# Nanobody variants against a Pseudomonadota SGNH hydrolase-type esterase

## The starting interface

The starting design was a 116-residue nanobody (VHH) modelled against a largely helical surface of an SGNH hydrolase-type esterase domain-containing protein from Pseudomonadota. All structures and outcomes described here are computational predictions, and none has been checked by experiment.

Target sequence: MKTPYSTTTPSPSFLLLGDSNAGPIGKAAQARGLMACGGPLGAGRDFNVDFLVAQPGDVGFRDTEMDQRYRQALELAGVARLEELSVPLVSTLGMSVHFLASRPNWHCYQDESGEFDAGFLGGPLFESIIEEMSRYALAFYERVLGLGIRVLVVLPPQRVPEFSDARVFIAAQEVLIRRLRELGVELIDVRDAANGEDGWQAPRFCEIDDPLHGNLAFGELIVEALLPRLAQPQWA

Starting nanobody: QVQLQESGGGLVQAGGSLRLSCVASGRDPDFRFAVWFRQAPGKERKFVAAIRIREEQYAESVKGRFTISRDNAKNTVHLQMNSLKPEDTAVYYCHSLFIAQGWLYWGKGTQVTVSS

Computed backbone of the complex, before any changes:
Amino acid sequence: MKTPYSTTTPSPSFLLLGDSNAGPIGKAAQARGLMACGGPLGAGRDFNVDFLVAQPGDVGFRDTEMDQRYRQALELAGVARLEELSVPLVSTLGMSVHFLASRPNWHCYQDESGEFDAGFLGGPLFESIIEEMSRYALAFYERVLGLGIRVLVVLPPQRVPEFSDARVFIAAQEVLIRRLRELGVELIDVRDAANGEDGWQAPRFCEIDDPLHGNLAFGELIVEALLPRLAQPQWA
Amino acid sequence: QVQLQESGGGLVQAGGSLRLSCVASGRDPDFRFAVWFRQAPGKERKFVAAIRIREEQYAESVKGRFTISRDNAKNTVHLQMNSLKPEDTAVYYCHSLFIAQGWLYWGKGTQVTVSS
Repeated sequence: MKTPYSTTTPSPSFLLLGDSNAGPIGKAAQARGLMACGGPLGAGRDFNVDFLVAQPGDVGFRDTEMDQRYRQALELAGVARLEELSVPLVSTLGMSVHFLASRPNWHCYQDESGEFDAGFLGGPLFESIIEEMSRYALAFYERVLGLGIRVLVVLPPQRVPEFSDARVFIAAQEVLIRRLRELGVELIDVRDAANGEDGWQAPRFCEIDDPLHGNLAFGELIVEALLPRLAQPQWA
Repeated sequence: QVQLQESGGGLVQAGGSLRLSCVASGRDPDFRFAVWFRQAPGKERKFVAAIRIREEQYAESVKGRFTISRDNAKNTVHLQMNSLKPEDTAVYYCHSLFIAQGWLYWGKGTQVTVSS
């Protein structure tokens, strides 16, 4: 009588796509024994331009290397096309808000003292500009949701480099949070755990000698927030 | 490279009308978002009107008098200005986002002068 061998490949826990901020999430997930299929596809600014290619039952990425990384993530998840996915998408794609807040983008809306008119930040014109700057990222999420895939979007590190306007960063992030919720995206928001008293990300969650990124400890906070969400059915 | 060109400015008597146009030229004709600003002499630039696909927004000082519209087939945005007042005297600038070629483009402006 033959004893059967159990040869098990870990089952995918989620598809992971995004900018460089997906890296710490993937590493932290692996340390927890979760199979995160994928990781960074490109730089954050790559998702603020026309990156998206429409395809039946799927998406494509205009940049060849980005598309290759995407296809490798799908292969790891055991599917050929996005519509076949049976696990959630966890994503940082389009959430590099510091690029939207780049100072040169906003000088035309400031007076000579560098101040905005009262009510501009978070007002209707401002919201329209942020939506247009983010339209391809929003279209990506709308497409993925339209394929019946659950989407969880992770907020970026609350860090603002010198070339970005901190006021715009805060206001733009709130616009994106509202728009993503309206689309049906679930948000992973660890700001209460990651931020210090000044409202910015605490140094222990910040990558050393890097003005933008969170470190592995930040990735661990995100995975801790993901775990109870991944255990819940999306709908009842 | 995308360029924006305003036209239709000029001298008009108070109570009159003008129609401004902003034509986008270049490789990508997707003129999905446009904003008109104006700048009076010695003053700061002020928002006038904005248009997206089917949404329009107006400054309070021009509501009911100005209408923004778009002709996608011609990559053109218009600002119809009725019941003009001397306070509307300014250089009018077209501003847009052409995401495929970058962000935040401006035209060179067109002068509108409203005499009393």

Numbering runs sequentially along each chain and follows no antibody scheme. The nanobody's CDR1 and CDR2 lay along the target helix running from P124 to Y136, with F33 against target S128, I129 and E132. Binder D30 and R52 formed salt bridges with target R135 and E131, respectively. CDR3 reached target V49, N105, M133 and Y136, while framework F37 and W106 rested on target Y109 and C108.

Each variant was built from the best design so far, called the reference, and compared with it. All substitutions were in the nanobody.

## CDR1 and CDR3

The variant combining F33→Y in CDR1 and L97→I in CDR3 was a poorer predicted binder. F33 had lain against target S128, I129 and E132, and L97 against E132 and M133, but the variant could not be placed reliably on the target. The added hydroxyl or the altered branching may have spoiled a close fit; their effects were not separated.

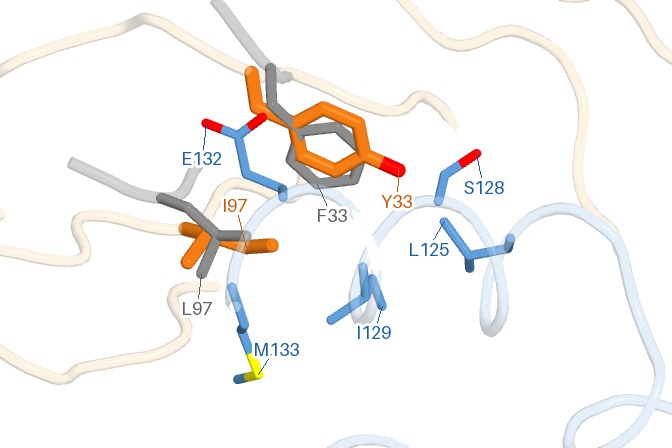
F33→Y and L97→I near target S128, I129, E132 and M133, with old side chains in gray, new ones in orange and target residues in blue. Here and below, any dashes link polar atoms that lie close in one sampled model; a bond that most other predictions lack is treated as absent in the text.

Q101→P with L104→F, both in CDR3, was predicted to strengthen binding greatly, and this variant became the reference. L104 had touched only target N105, whereas the phenylalanine also reached target W106, C108, Y109, I129 and M133. Binder W103 gained contact with M133 too. Position 101 made no lasting contact as either residue, though proline may have stiffened the loop. Neither substitution can take sole credit, and later models showed a much smaller footprint for F104.

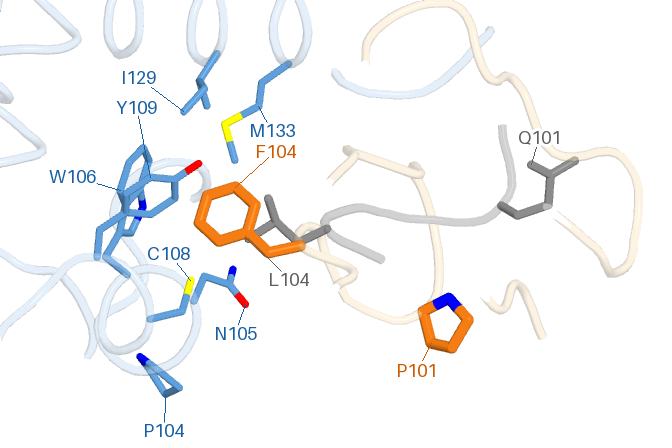
L104→F and Q101→P, with target N105, W106, C108, Y109, I129 and M133.

## CDR2 and the target helix

Q57→F was predicted to improve binding and was carried forward. The glutamine had touched target P124 and hydrogen-bonded to S128. Phenylalanine gave up that bond but lay across P124, L125 and S128, suggesting that covering this mostly nonpolar end of the helix was worth more.

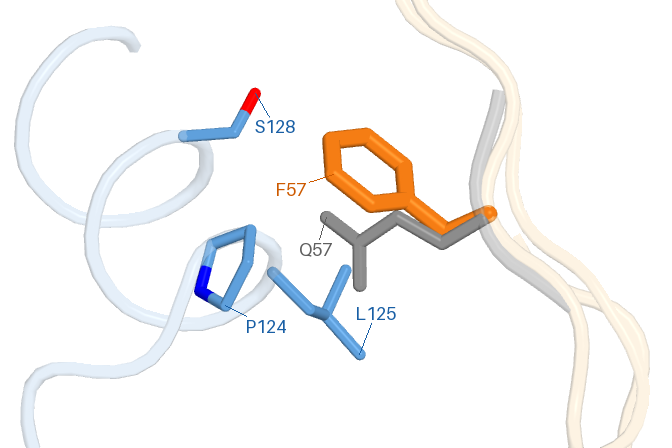
Q57→F beside target P124, L125 and S128, with the old binder overlaid on the new pose.

R52→Y underperformed in silico. The arginine had formed salt bridges with target E131 and E132 and a hydrogen bond with S128. Tyrosine still touched S128 and E132 but offered no positive charge to the acidic pair, the likely reason for the decline. Binder F33 also lost contact with S128 and E132.

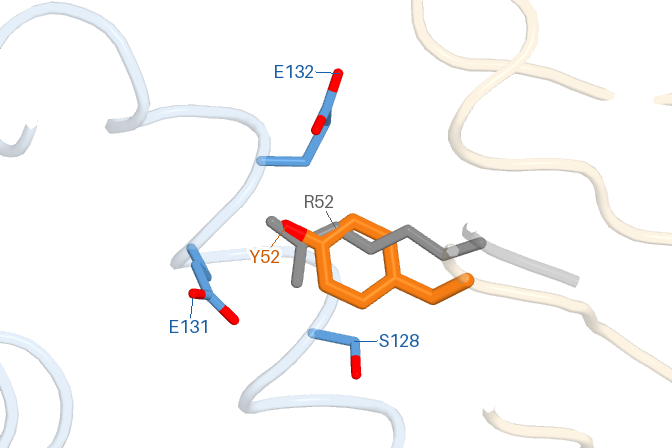
R52→Y beside target S128, E131 and E132.

Pairing R52→Y with F104→N in CDR3 was predicted to impair binding. The tyrosine reached target S128, E131 and E132, again without salt bridges. Where F104 had rested on target N105, the smaller, polar asparagine only grazed P104. Because R52→Y was unfavorable alone, the asparagine's share was unclear.

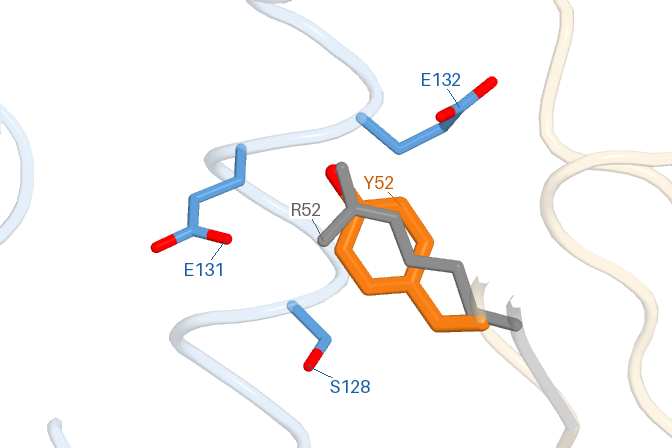
R52→Y with target S128, E131 and E132.

## The CDR3 loop

A100→G was predicted to be neutral, so the reference stayed. The alanine had no consistent target contact and the glycine merely brushed target V49, so the methyl group apparently contributed little.

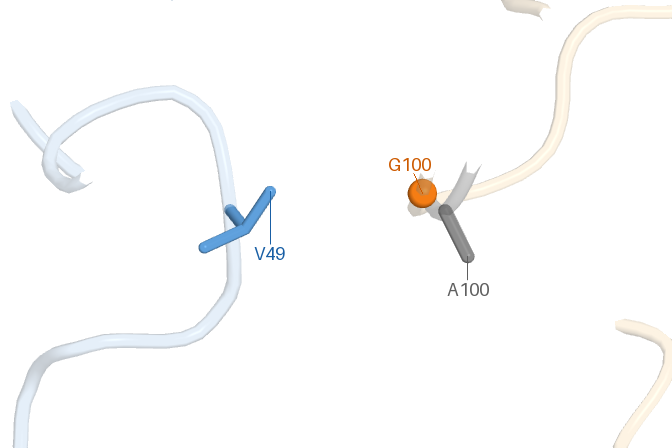
A100→G near target V49.

Predicted binding was also essentially unchanged by W103→F, which was not adopted. Tryptophan had lain against target N105 and M133, while the smaller ring kept no steady hold on the target. Those contacts seemed dispensable.

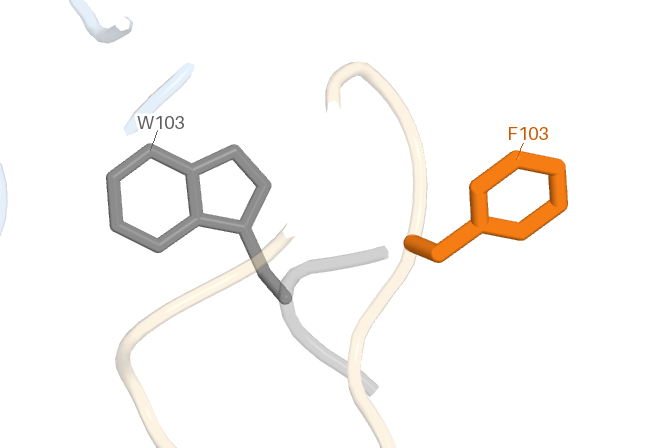
W103→F, with the old binder overlaid on the new pose and no target residue near enough to draw.

## Side chains facing the middle of the site

F33→E in CDR1 was predicted to be strongly deleterious. The phenylalanine had covered target L125, S128, I129 and E132, and glutamate retained none of this. The nanobody shifted, its R32 losing a salt bridge with target E132 while framework K46 and F47 made new contacts along target C108 to Q110. A negative charge was probably ill suited to a nonpolar patch bordered by E132.

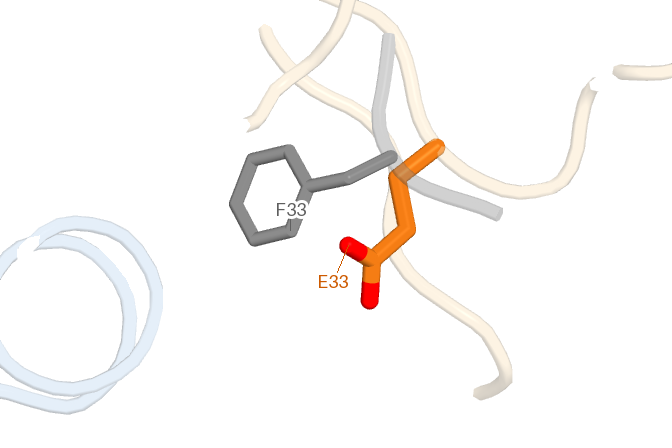
F33→E, with the old binder overlaid on the new pose and no target residue within drawing range.

The CDR3 variant with W103→F and F104→I performed about as well as the reference in silico and was not kept. Position 103 again lost target N105 and M133, while isoleucine preserved the contact between position 104 and N105. An aromatic ring at 104 thus appeared unnecessary in this background.

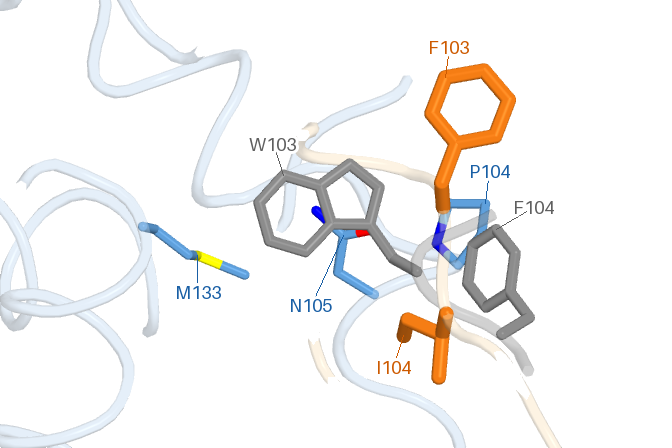
W103→F and F104→I, with target P104, N105 and M133.

## CDR2 and the neighboring CDR1 positions

R52→Y together with F57→W was predicted to weaken binding. The salt bridges to target E131 and E132 disappeared again, and tryptophan kept P124 and L125 but lost S128. The missing charge could account for the outcome, leaving tryptophan's own effect unresolved.

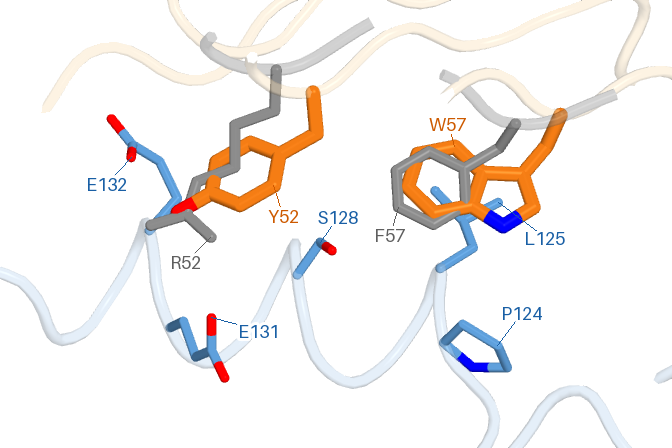
R52→Y and F57→W, with target P124, L125, S128, E131 and E132.

With F33→H and V35→W in CDR1, the nanobody was a much poorer predicted binder. F33 had sat on the target helix and V35 had just reached target Y109, but the variant yielded no trustworthy pose. Histidine may have been too polar, or tryptophan too bulky, and the models could not distinguish these explanations.

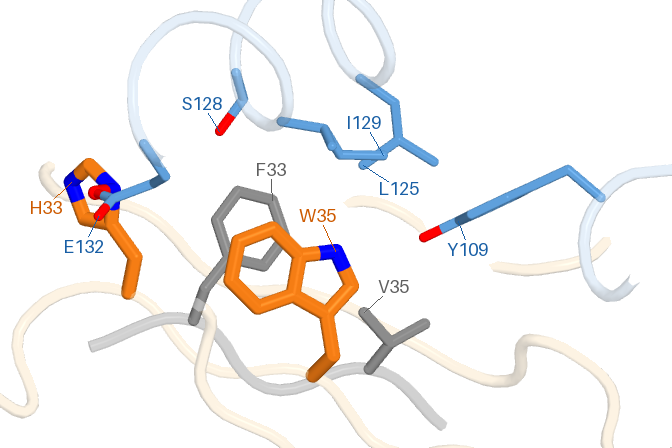
F33→H and V35→W, with target Y109, L125, S128, I129 and E132.

V35→E combined with F57→Y outperformed the reference in silico and replaced it. Unlike the short valine, glutamate both lay against target Y109 and hydrogen-bonded to it. Tyrosine kept the ring contacts with target P124, L125 and S128 and added a hydrogen bond to S128, as binder R52 lost its own. Either new bond might have helped. The salt bridge between binder D30 and target R135, absent since Q57→F in the reference, also returned.

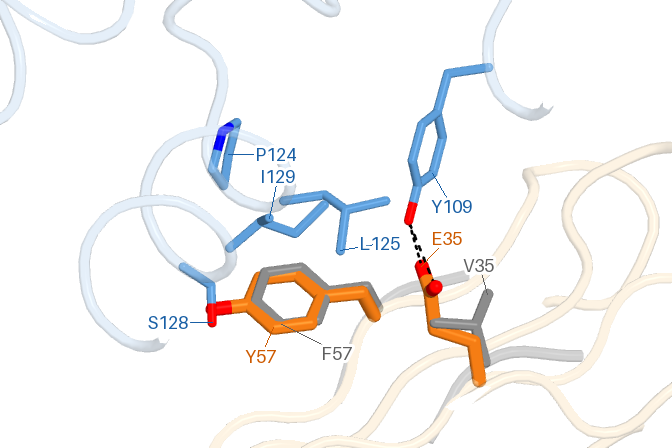
F57→Y and V35→E, with target Y109, P124, L125 and S128.

## The two ends of the target helix

D30→E in CDR1 made little difference to predicted binding and was not retained. Although it preserved the charge, the longer side chain lost the salt bridge to target R135, implying that this pairing mattered little.

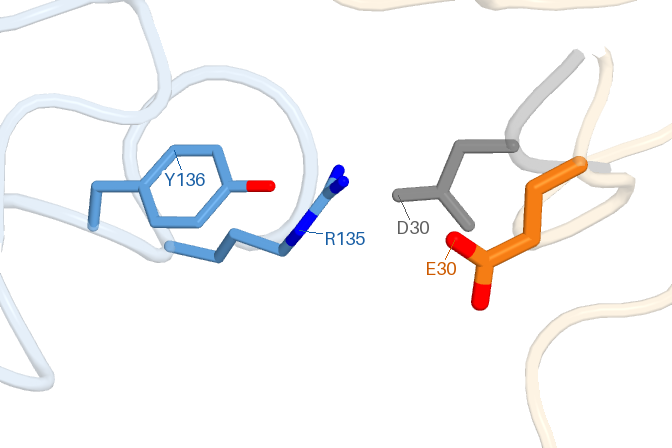
D30→E near target R135 and Y136.

The reversion Y57→F was predicted to be neutral, and the reference kept its tyrosine. Removing the hydroxyl cost the hydrogen bond to target S128 but left the ring on P124, L125 and S128. This pointed to E35 as the likelier source of the earlier joint gain.

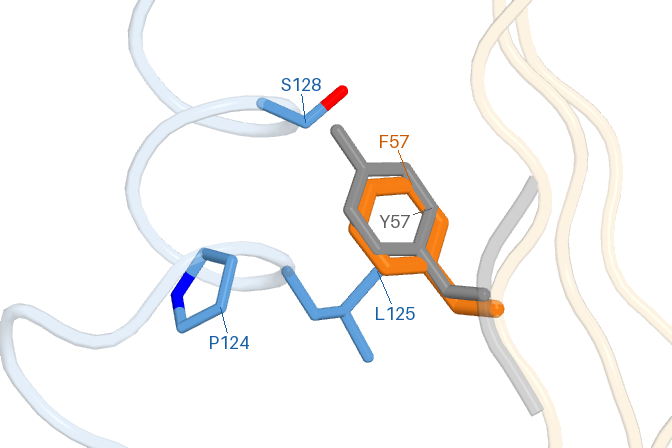
Y57→F beside target P124, L125 and S128.

I99→S with F104→I, both in CDR3, was predicted to impair binding. I99 had nestled against target V49, M133 and Y136, whereas serine only skimmed N48, R135 and Y136. Position 104 kept N105 but lost M133, and binder L97 came away from target E132 and M133. Since F104→I had been tolerated alongside W103→F, losing nonpolar bulk at 99 was the more probable cause.

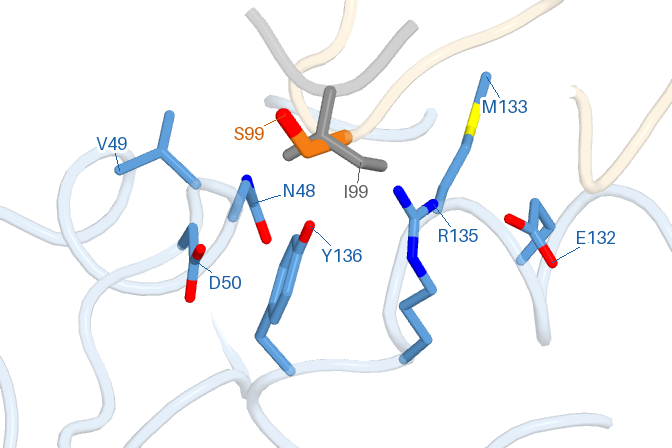
I99→S, with target N48, V49, M133, R135 and Y136.

## The final design

The best design carried V35→E, Q57→Y, Q101→P and L104→F. It was a far better predicted binder than the start, with moderate confidence in the modelled interface.

Final nanobody: QVQLQESGGGLVQAGGSLRLSCVASGRDPDFRFAEWFRQAPGKERKFVAAIRIREEYYAESVKGRFTISRDNAKNTVHLQMNSLKPEDTAVYYCHSLFIAPGWFYWGKGTQVTVSS

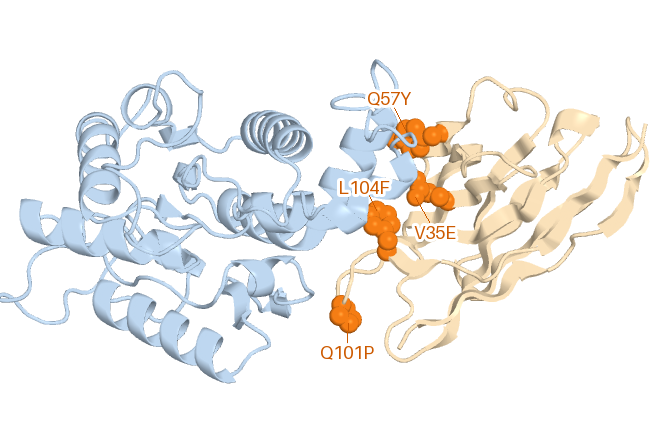
The final complex, with the target in pale blue, the binder in pale orange and side chains differing from the start as orange spheres.

## What the target wants from a binder

Along the target helix, the predictions favored phenylalanine at binder position 33 over target L125 and I129, arginine at 52 against E131 and E132, and phenylalanine or tyrosine at 57 over P124 and L125. Glutamate at 35 appeared to be a useful hydrogen-bonding partner for target Y109.

In CDR3, they favored a nonpolar side chain at 99 against target V49, M133 and Y136, and the combination of P101 and F104, although isoleucine at 104 was tolerated in one background. Positions 30, 100 and 103 accepted the conservative substitutions tried.

The clearest things to avoid were a negative charge at 33 and replacing the arginine at 52 with uncharged tyrosine. Tyrosine or histidine at 33, tryptophan at 35, isoleucine at 97 and serine at 99 were also suspect, though each appeared only in a double substitution.